User: The target is a DUF6884 domain-containing protein from Bacillales. Its site mixes charged side chains, nonpolar patches and exposed loop backbone. How does one small helical binder suit all three?

Target sequence: MKRLCIVPCGARKIWDKYPDAGPTRADEAYISPFGKACRRYAARFFDRWVILSAKYGFLLPDDIVPENYDLAFDSKRPGIISTRQLQAQMKAKELDTVSEIVVLGGKKHRRVVTAVFGDGYTYRFPLSDCKGIGYMLQRLNQAVMEGKELDGESARGGFCEPPLGSR

Starting minibinder: NELEKEIEETKKKIIETIAQIKDLKEDREIDLETINDPKNGEYGDPENVISARKYFKMQIRYKSEWLVELKEKLAKLLKERQ

Predicted structure:
């Protein structure tokens, strides 16, 4: 079974902190902690994963982000990548060769992905029942620490202490 | 010898834990800047603000407590070497 993990980029970029960084790999260009946790999870459990950017679309980890930008899928500005452009990238980057798609973004990212890929894929949204981003961070980091992929459902309430052996 | 090996392992864990605390504090500041910007939509949701603050507070506390335990262990090991 071939699988794809799609992760969000996050609002903060390397140029917000280091203005002179220059063109940067996609897996290094986004510095928000949630995006970082998602990328760590994706790299741990998936052979194929991409970052979804409102401006650049699907970015492979080694694709180059040339400069800073301030654009989200809910922005009222021109330049948001279209569904048709994302579908073209899906084919060009061979993302349509998978049978399962795991999406770690929020509701807006999930809607974009399902509109682009459509029917014929098994979708999983393992963070969709989390009450907030802190719970998502906990779940992602715990999965990586334990080496155990999320199964798309968790009834865990509050935050958990890390295992002593993992410290 | 086993004592020296345990001393070196404990020193390594102390260095790693210090680095982890630094990384968590930096991540907390980046996340707080993102959450507090009203243009970031869902990141400004009260549940996200509250849960993110809880997450970083808890992680920093756990690592800080672990660091104290490691430093106490090292002090005991160094005293045994005397």
């Amino acid at each position: 079974m071939k699988r794809l993990c799609i992760v969000p980029c996050g609002a903060r970029k390397i140029w917000d902190k280091y203005p002179d960084a220059g063109p940067t790999r996609a897996d290094e260009a986004y510095i928000s902690p949630f995006g970082k946790a998602c990328r760590r999870y994706a790299a741990r459990f998936f052979d194929r994963w991409v970052i979804l950017s409102a401006k650049y679309g699907f970015l492979l980890p080694d694709d180059i982000v040339p400069e800073n930008y301030d654009l989200a899928f809910d922005s009222k500005r021109p330049g948001i990548i279209s569904t048709r452009q994302l579908q073209a990238q899906m084919k060009a980057k061979e993302l349509d060769t998978v049978s399962e798609i795991v999406v770690l973004g929020g509701k807006k990212h999930r809607r974009v992905v399902t509109a682009v890929f459509g029917d014929g894929y098994t979708y999983r949204f393992p963070l969709s029942d989390c009450k907030g981003i802190g719970y998502m961070l906990q779940r992602l980091n715990q999965a990586v620490m334990e080496g155990k992929e999320l199964d798309g459902e968790s009834a865990r309430g509050g935050f958990c202490e890390p295992p002593l052996g993992s410290r | 010898n086993e004592l020296e090996k345990e001393i070196e392992e404990t020193k390594k864990k102390i260095i790693e834990t210090i680095a982890q605390i630094k990384d968590l504090k930096e991540d907390r500041e980046i996340d707080l800047e993102t959450i507090n910007d009203p243009k970031n939509g869902e990141y400004g949701d009260p549940e996200n603000v509250i849960s993110a603050r809880k997450y970083f507070k808890m992680q920093i506390r756990y690592k800080s407590e672990w660091l104290v335990e490691l430093k106490e262990k090292l002090a005991k090991l160094l005293k045994e070497r005397q």

Model: It has to cover nonpolar surface without stranding polar groups. All structures here are predicted, and the rankings are computed from them rather than measured. Each trial mutates the incumbent, the best binder so far, and is compared with it.

User: The binder's loop residue Asn40 grazes target Ala11. What does N40F do?

Model: It ranks about level, so the incumbent stays. Phe40 rests on target Ala11 and binder Lys39 meets target Asp70, apparently adding little.

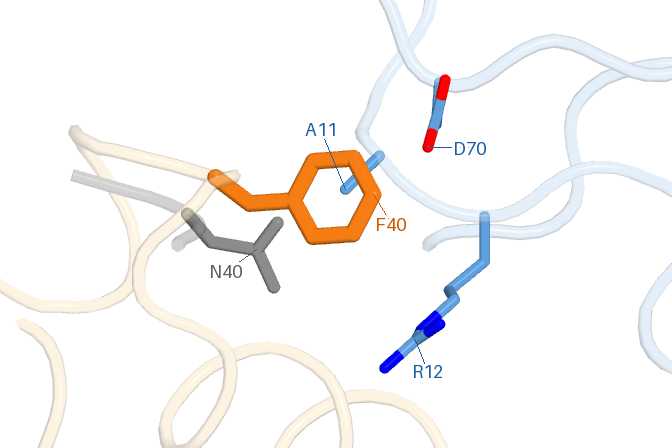
N40F beside target Ala11, Arg12 and Asp70, with the old side chain gray, the new one orange and target residues blue. Here and below, any dashes link polar atoms that lie close in one sampled model; the text goes by what most predictions agree on, which may be fewer bonds.

User: And Q59M? Gln59, on the binder's second helix, only brushes target Gln138.

Model: That ranks lower. Met59 reaches target Pro162, but binder Tyr62 loses target Glu161, possibly a poor exchange.

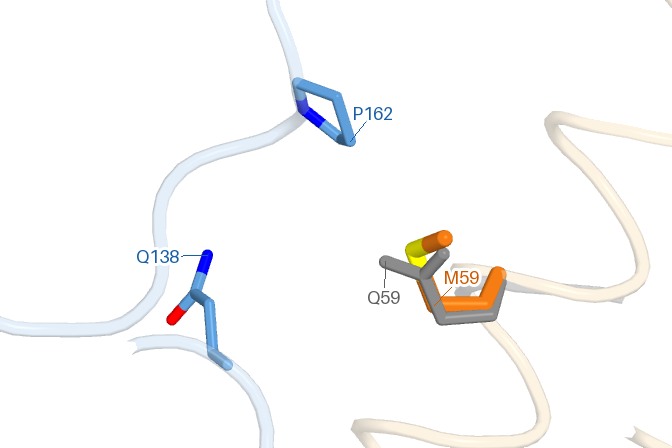
Q59M with target Gln138 and Pro162.

User: In the binder's first helix, Asp27 touches target Pro33 and forms a salt bridge with target Lys36. What about D27M?

Model: It ranks far lower, with no reliable placement on the target. Methionine cannot pair with lysine's positive charge, which probably matters here.

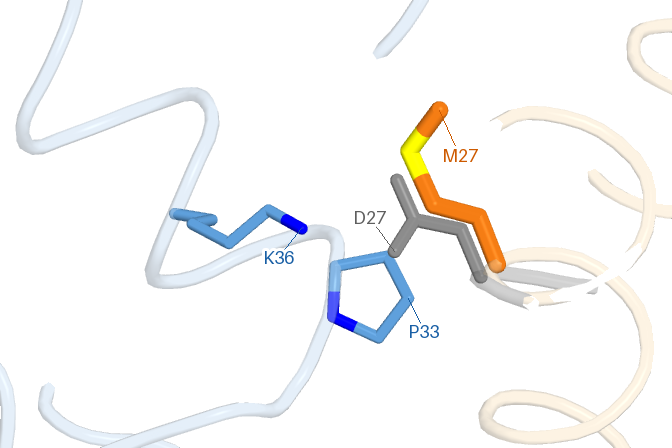
D27M overlaid on the incumbent's pose, near target Pro33 and Lys36.

User: Second-helix Ser51 nestles against target Gly132, Gly134 and Tyr135, hydrogen-bonding to the target backbone at Ile133 and Gly134. How does S51L fare?

Model: Far lower, and its binding position is uncertain. Leucine lacks the hydroxyl and is probably too bulky so close to the backbone.

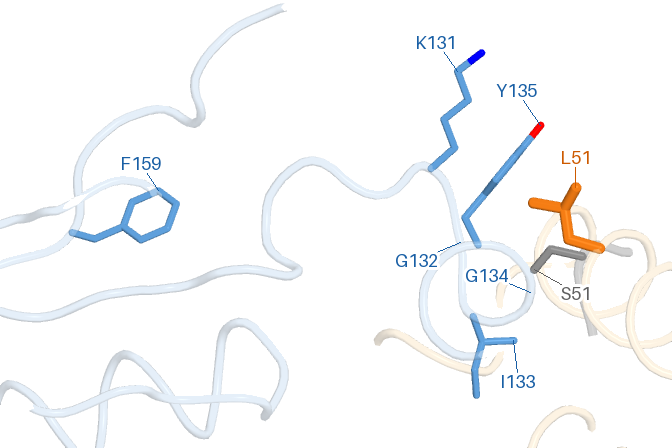
S51L beside target Lys131 through Tyr135 and Phe159.

User: Suppose that serine changes through S51N, together with E47D? Nearby binder Glu47 skims target Lys131 and Gly132.

Model: The pair ranks lower, without a dependable pose. Asparagine can hydrogen-bond but may not fit where serine does, though the two mutations' effects cannot be separated.

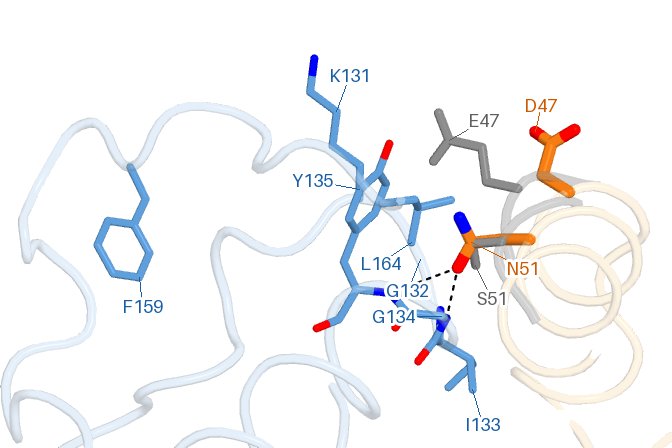
S51N and E47D with target Lys131 through Tyr135, Phe159 and Leu164.

User: Asn48, on the same binder helix, touches target Ile133 and hydrogen-bonds to its backbone. What follows from N48I?

Model: A far lower rank, and no trustworthy arrangement of the complex. Isoleucine's side chain cannot supply that hydrogen bond, which may help position the helix.

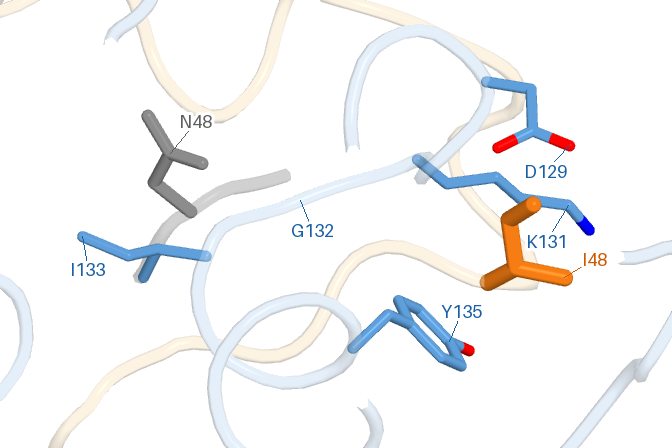
N48I overlaid on the incumbent's pose, near target Gly132, Ile133 and Tyr135.

User: Binder Asp23, in the first helix, has no consistent target contact. What does D23E change?

Model: It ranks higher and becomes the incumbent. Glu23 forms salt bridges with target Lys36 and Arg40, although binder Glu26 loses its bridge to target Lys17. The extra methylene probably brings the same charge within reach of both partners.

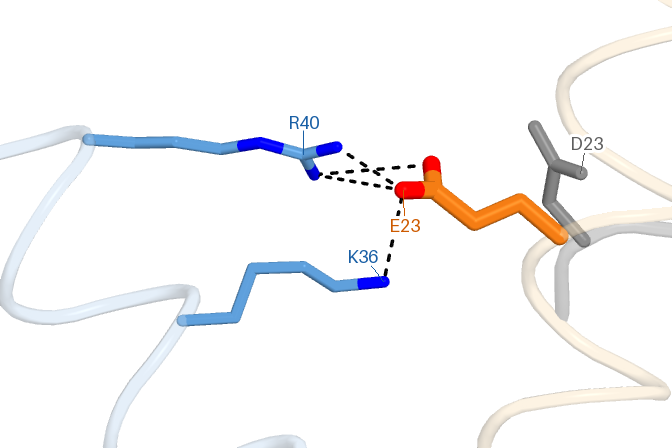
D23E with target Lys36 and Arg40.

User: Second-helix Tyr62 lies against target Glu161 and Pro162. How about Y62S?

Model: The rank is essentially unchanged, and tyrosine stays. Ser62 still touches target Pro162, while binder Ser51 loses target Gly132 and binder Tyr55 loses its hydrogen bond to target Asn141. The ring seems dispensable in this background.

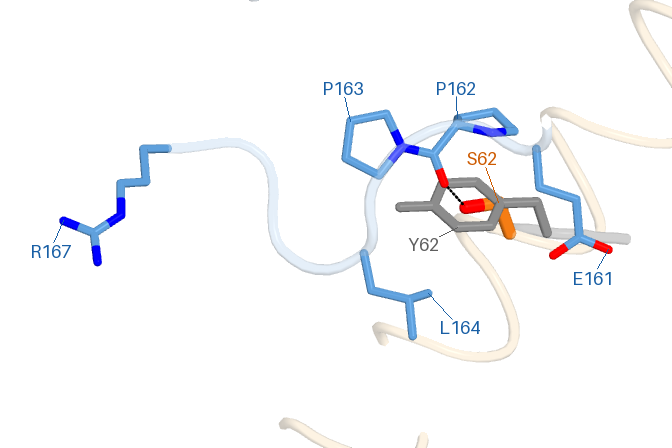
Y62S beside target Glu161 through Leu164 and Arg167.

User: What about A52I with Q59M, both in the second helix? Ala52 just reaches target Gly134, and Gln59 now has no steady partner.

Model: Together they rank higher, and both carry forward. Ile52 packs against target Ile133, and Met59 brushes target Asn141 and Pro162. Binder Met58 gains target Glu161, while binder Ser51 loses its contact with target Gly132 and its bond to target Ile133. Added nonpolar packing plausibly helps. Q59M alone ranks lower in an earlier background, but no trial isolates A52I, so the credit belongs to the pair.

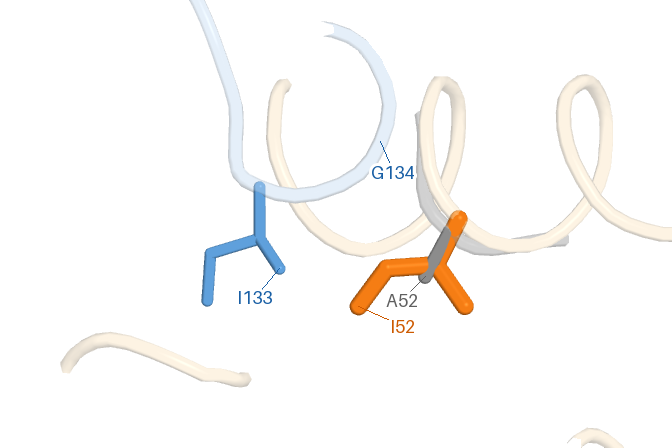
A52I with target Ile133 and Gly134.

User: Binder Asn40 still only grazes target Ala11. What does N40F do on this incumbent?

Model: Here it ranks far higher and is kept. Phe40 covers target Ala11 and Arg12, binder Asp37 forms a salt bridge with that arginine, and binder Tyr43 meets the alanine. The intervening mutations may seat the loop so that the ring can reach the arginine, which would explain why the same mutation is neutral in the starting design.

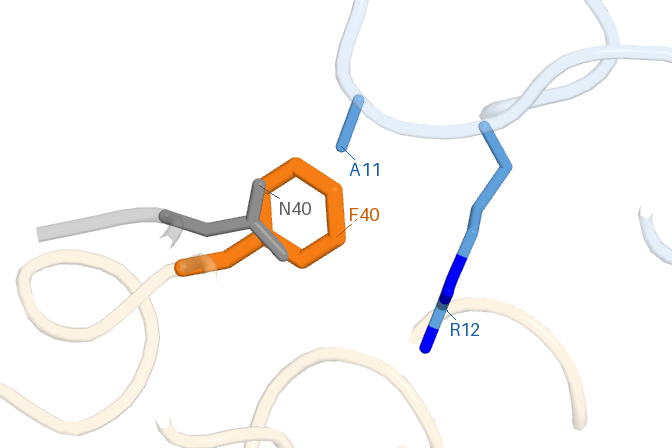
N40F with target Ala11 and Arg12.

User: Binder Glu23 pairs with target Lys36 and Arg40, and binder Ile52 touches target Ile133. What happens with E23D plus I52Y?

Model: The design ranks far lower, and the binder shifts. Asp23 loses both bridges, while Tyr52 contacts target Ile133 and Leu137. New polar contacts form with target Arg12, Lys17 and Ser32, but binder Thr34, Asp37 and Phe40 all release that arginine. The shorter acid, the larger ring or both could be responsible.

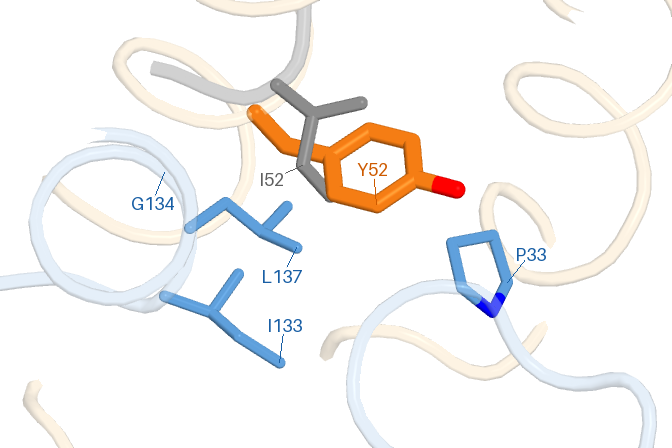
I52Y among target Pro33, Ile133, Gly134 and Leu137.

User: First-helix Glu33 now makes only glancing contact with target Arg12. And E33F?

Model: It ranks far lower. Phe33 lies against the arginine, and binder Tyr43 loses target Ala11. These contacts hardly explain so large a drop, though removing negative charge near the arginine may contribute.

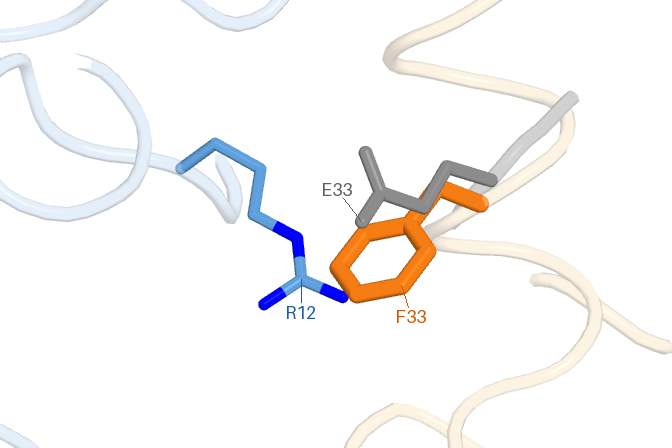
E33F beside target Arg12.

User: Binder Asp27 still meets target Pro33 and pairs with target Lys36. How does D27N compare?

Model: Far lower, with no convincing docked position. Asparagine keeps roughly aspartate's shape without its charge, so this trial and D27M together suggest that the charge is what counts.

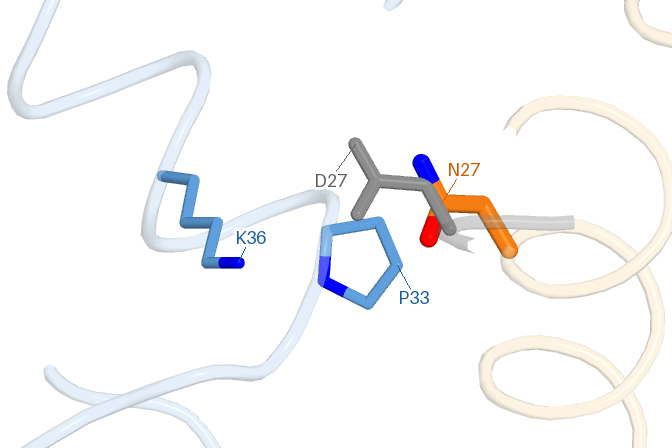
D27N overlaid on the incumbent's pose, near target Pro33 and Lys36.

User: Thr34, in the binder's first helix, hydrogen-bonds to target Arg12. What comes of T34V?

Model: The variant ranks far lower. Val34 touches target Ala11 and Arg12, but has a methyl in place of the hydroxyl. With size nearly unchanged, the lost hydrogen bond is the likely cause.

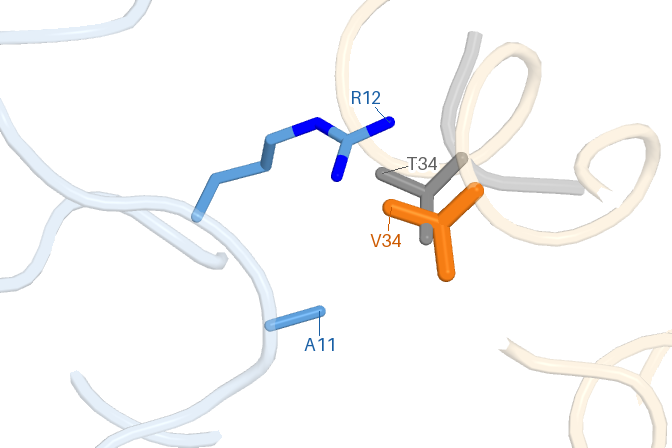
T34V with target Ala11 and Arg12.

User: And T34D, replacing that same hydrogen-bonding threonine with an acid?

Model: This also ranks far lower. Asp34 forms a salt bridge with target Arg12, as does binder Glu33, but the pose moves. Binder Asp37 loses that arginine, binder Glu23 loses target Arg40, and binder Ile30 loses target Ile31. An extra acid seems to rearrange a network that a neutral hydroxyl supports.

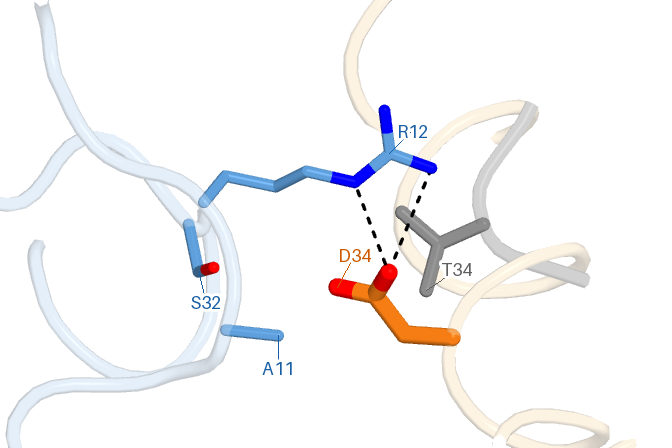
T34D with target Ala11, Arg12 and Ser32.

User: Which design ranks highest overall?

Model: The incumbent carrying D23E, N40F, A52I and Q59M, which ranks far higher than the start and has a confidently predicted interface.

Its sequence: NELEKEIEETKKKIIETIAQIKELKEDREIDLETINDPKFGEYGDPENVISIRKYFKMMIRYKSEWLVELKEKLAKLLKERQ

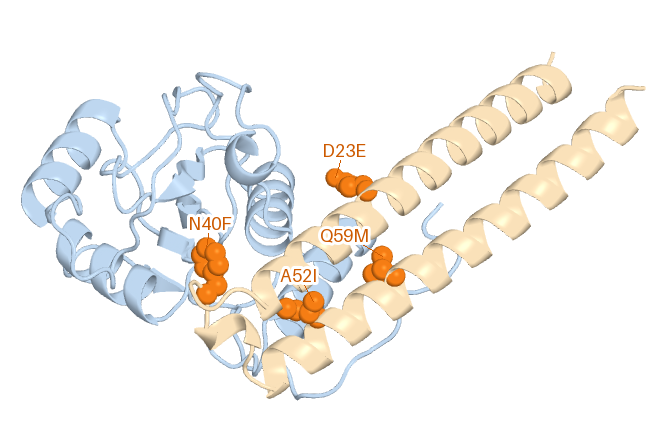
The final complex, with the target pale blue, the binder pale orange and side chains that differ from the start as orange spheres.

User: So what does this target want from a binder?

Model: The predictions favor acids that reach target Lys36 and Arg40, supplied by binder Glu23 and Asp27. Around target Arg12, they favor a mixture from the binder: Thr34's hydroxyl, the acids Glu33 and Asp37, and, given the other mutations, Phe40's ring.

Along the target loop at Ile133 and Gly134, they favor the binder's compact, backbone-bonding Asn48 and Ser51. Nonpolar Ile52 and Met59 are favored as a pair. Binder Ile30, Tyr55 and Phe56 cover target Pro33, Leu137 and Phe159 between them, though no trial varies these residues.

The predictions disfavor removing the charge at binder position 27, placing phenylalanine at 33, putting bulky nonpolar groups at 48 or 51, and trading the hydroxyl at 34 for a methyl or an acid. A new contact appears most useful when it supports those around it.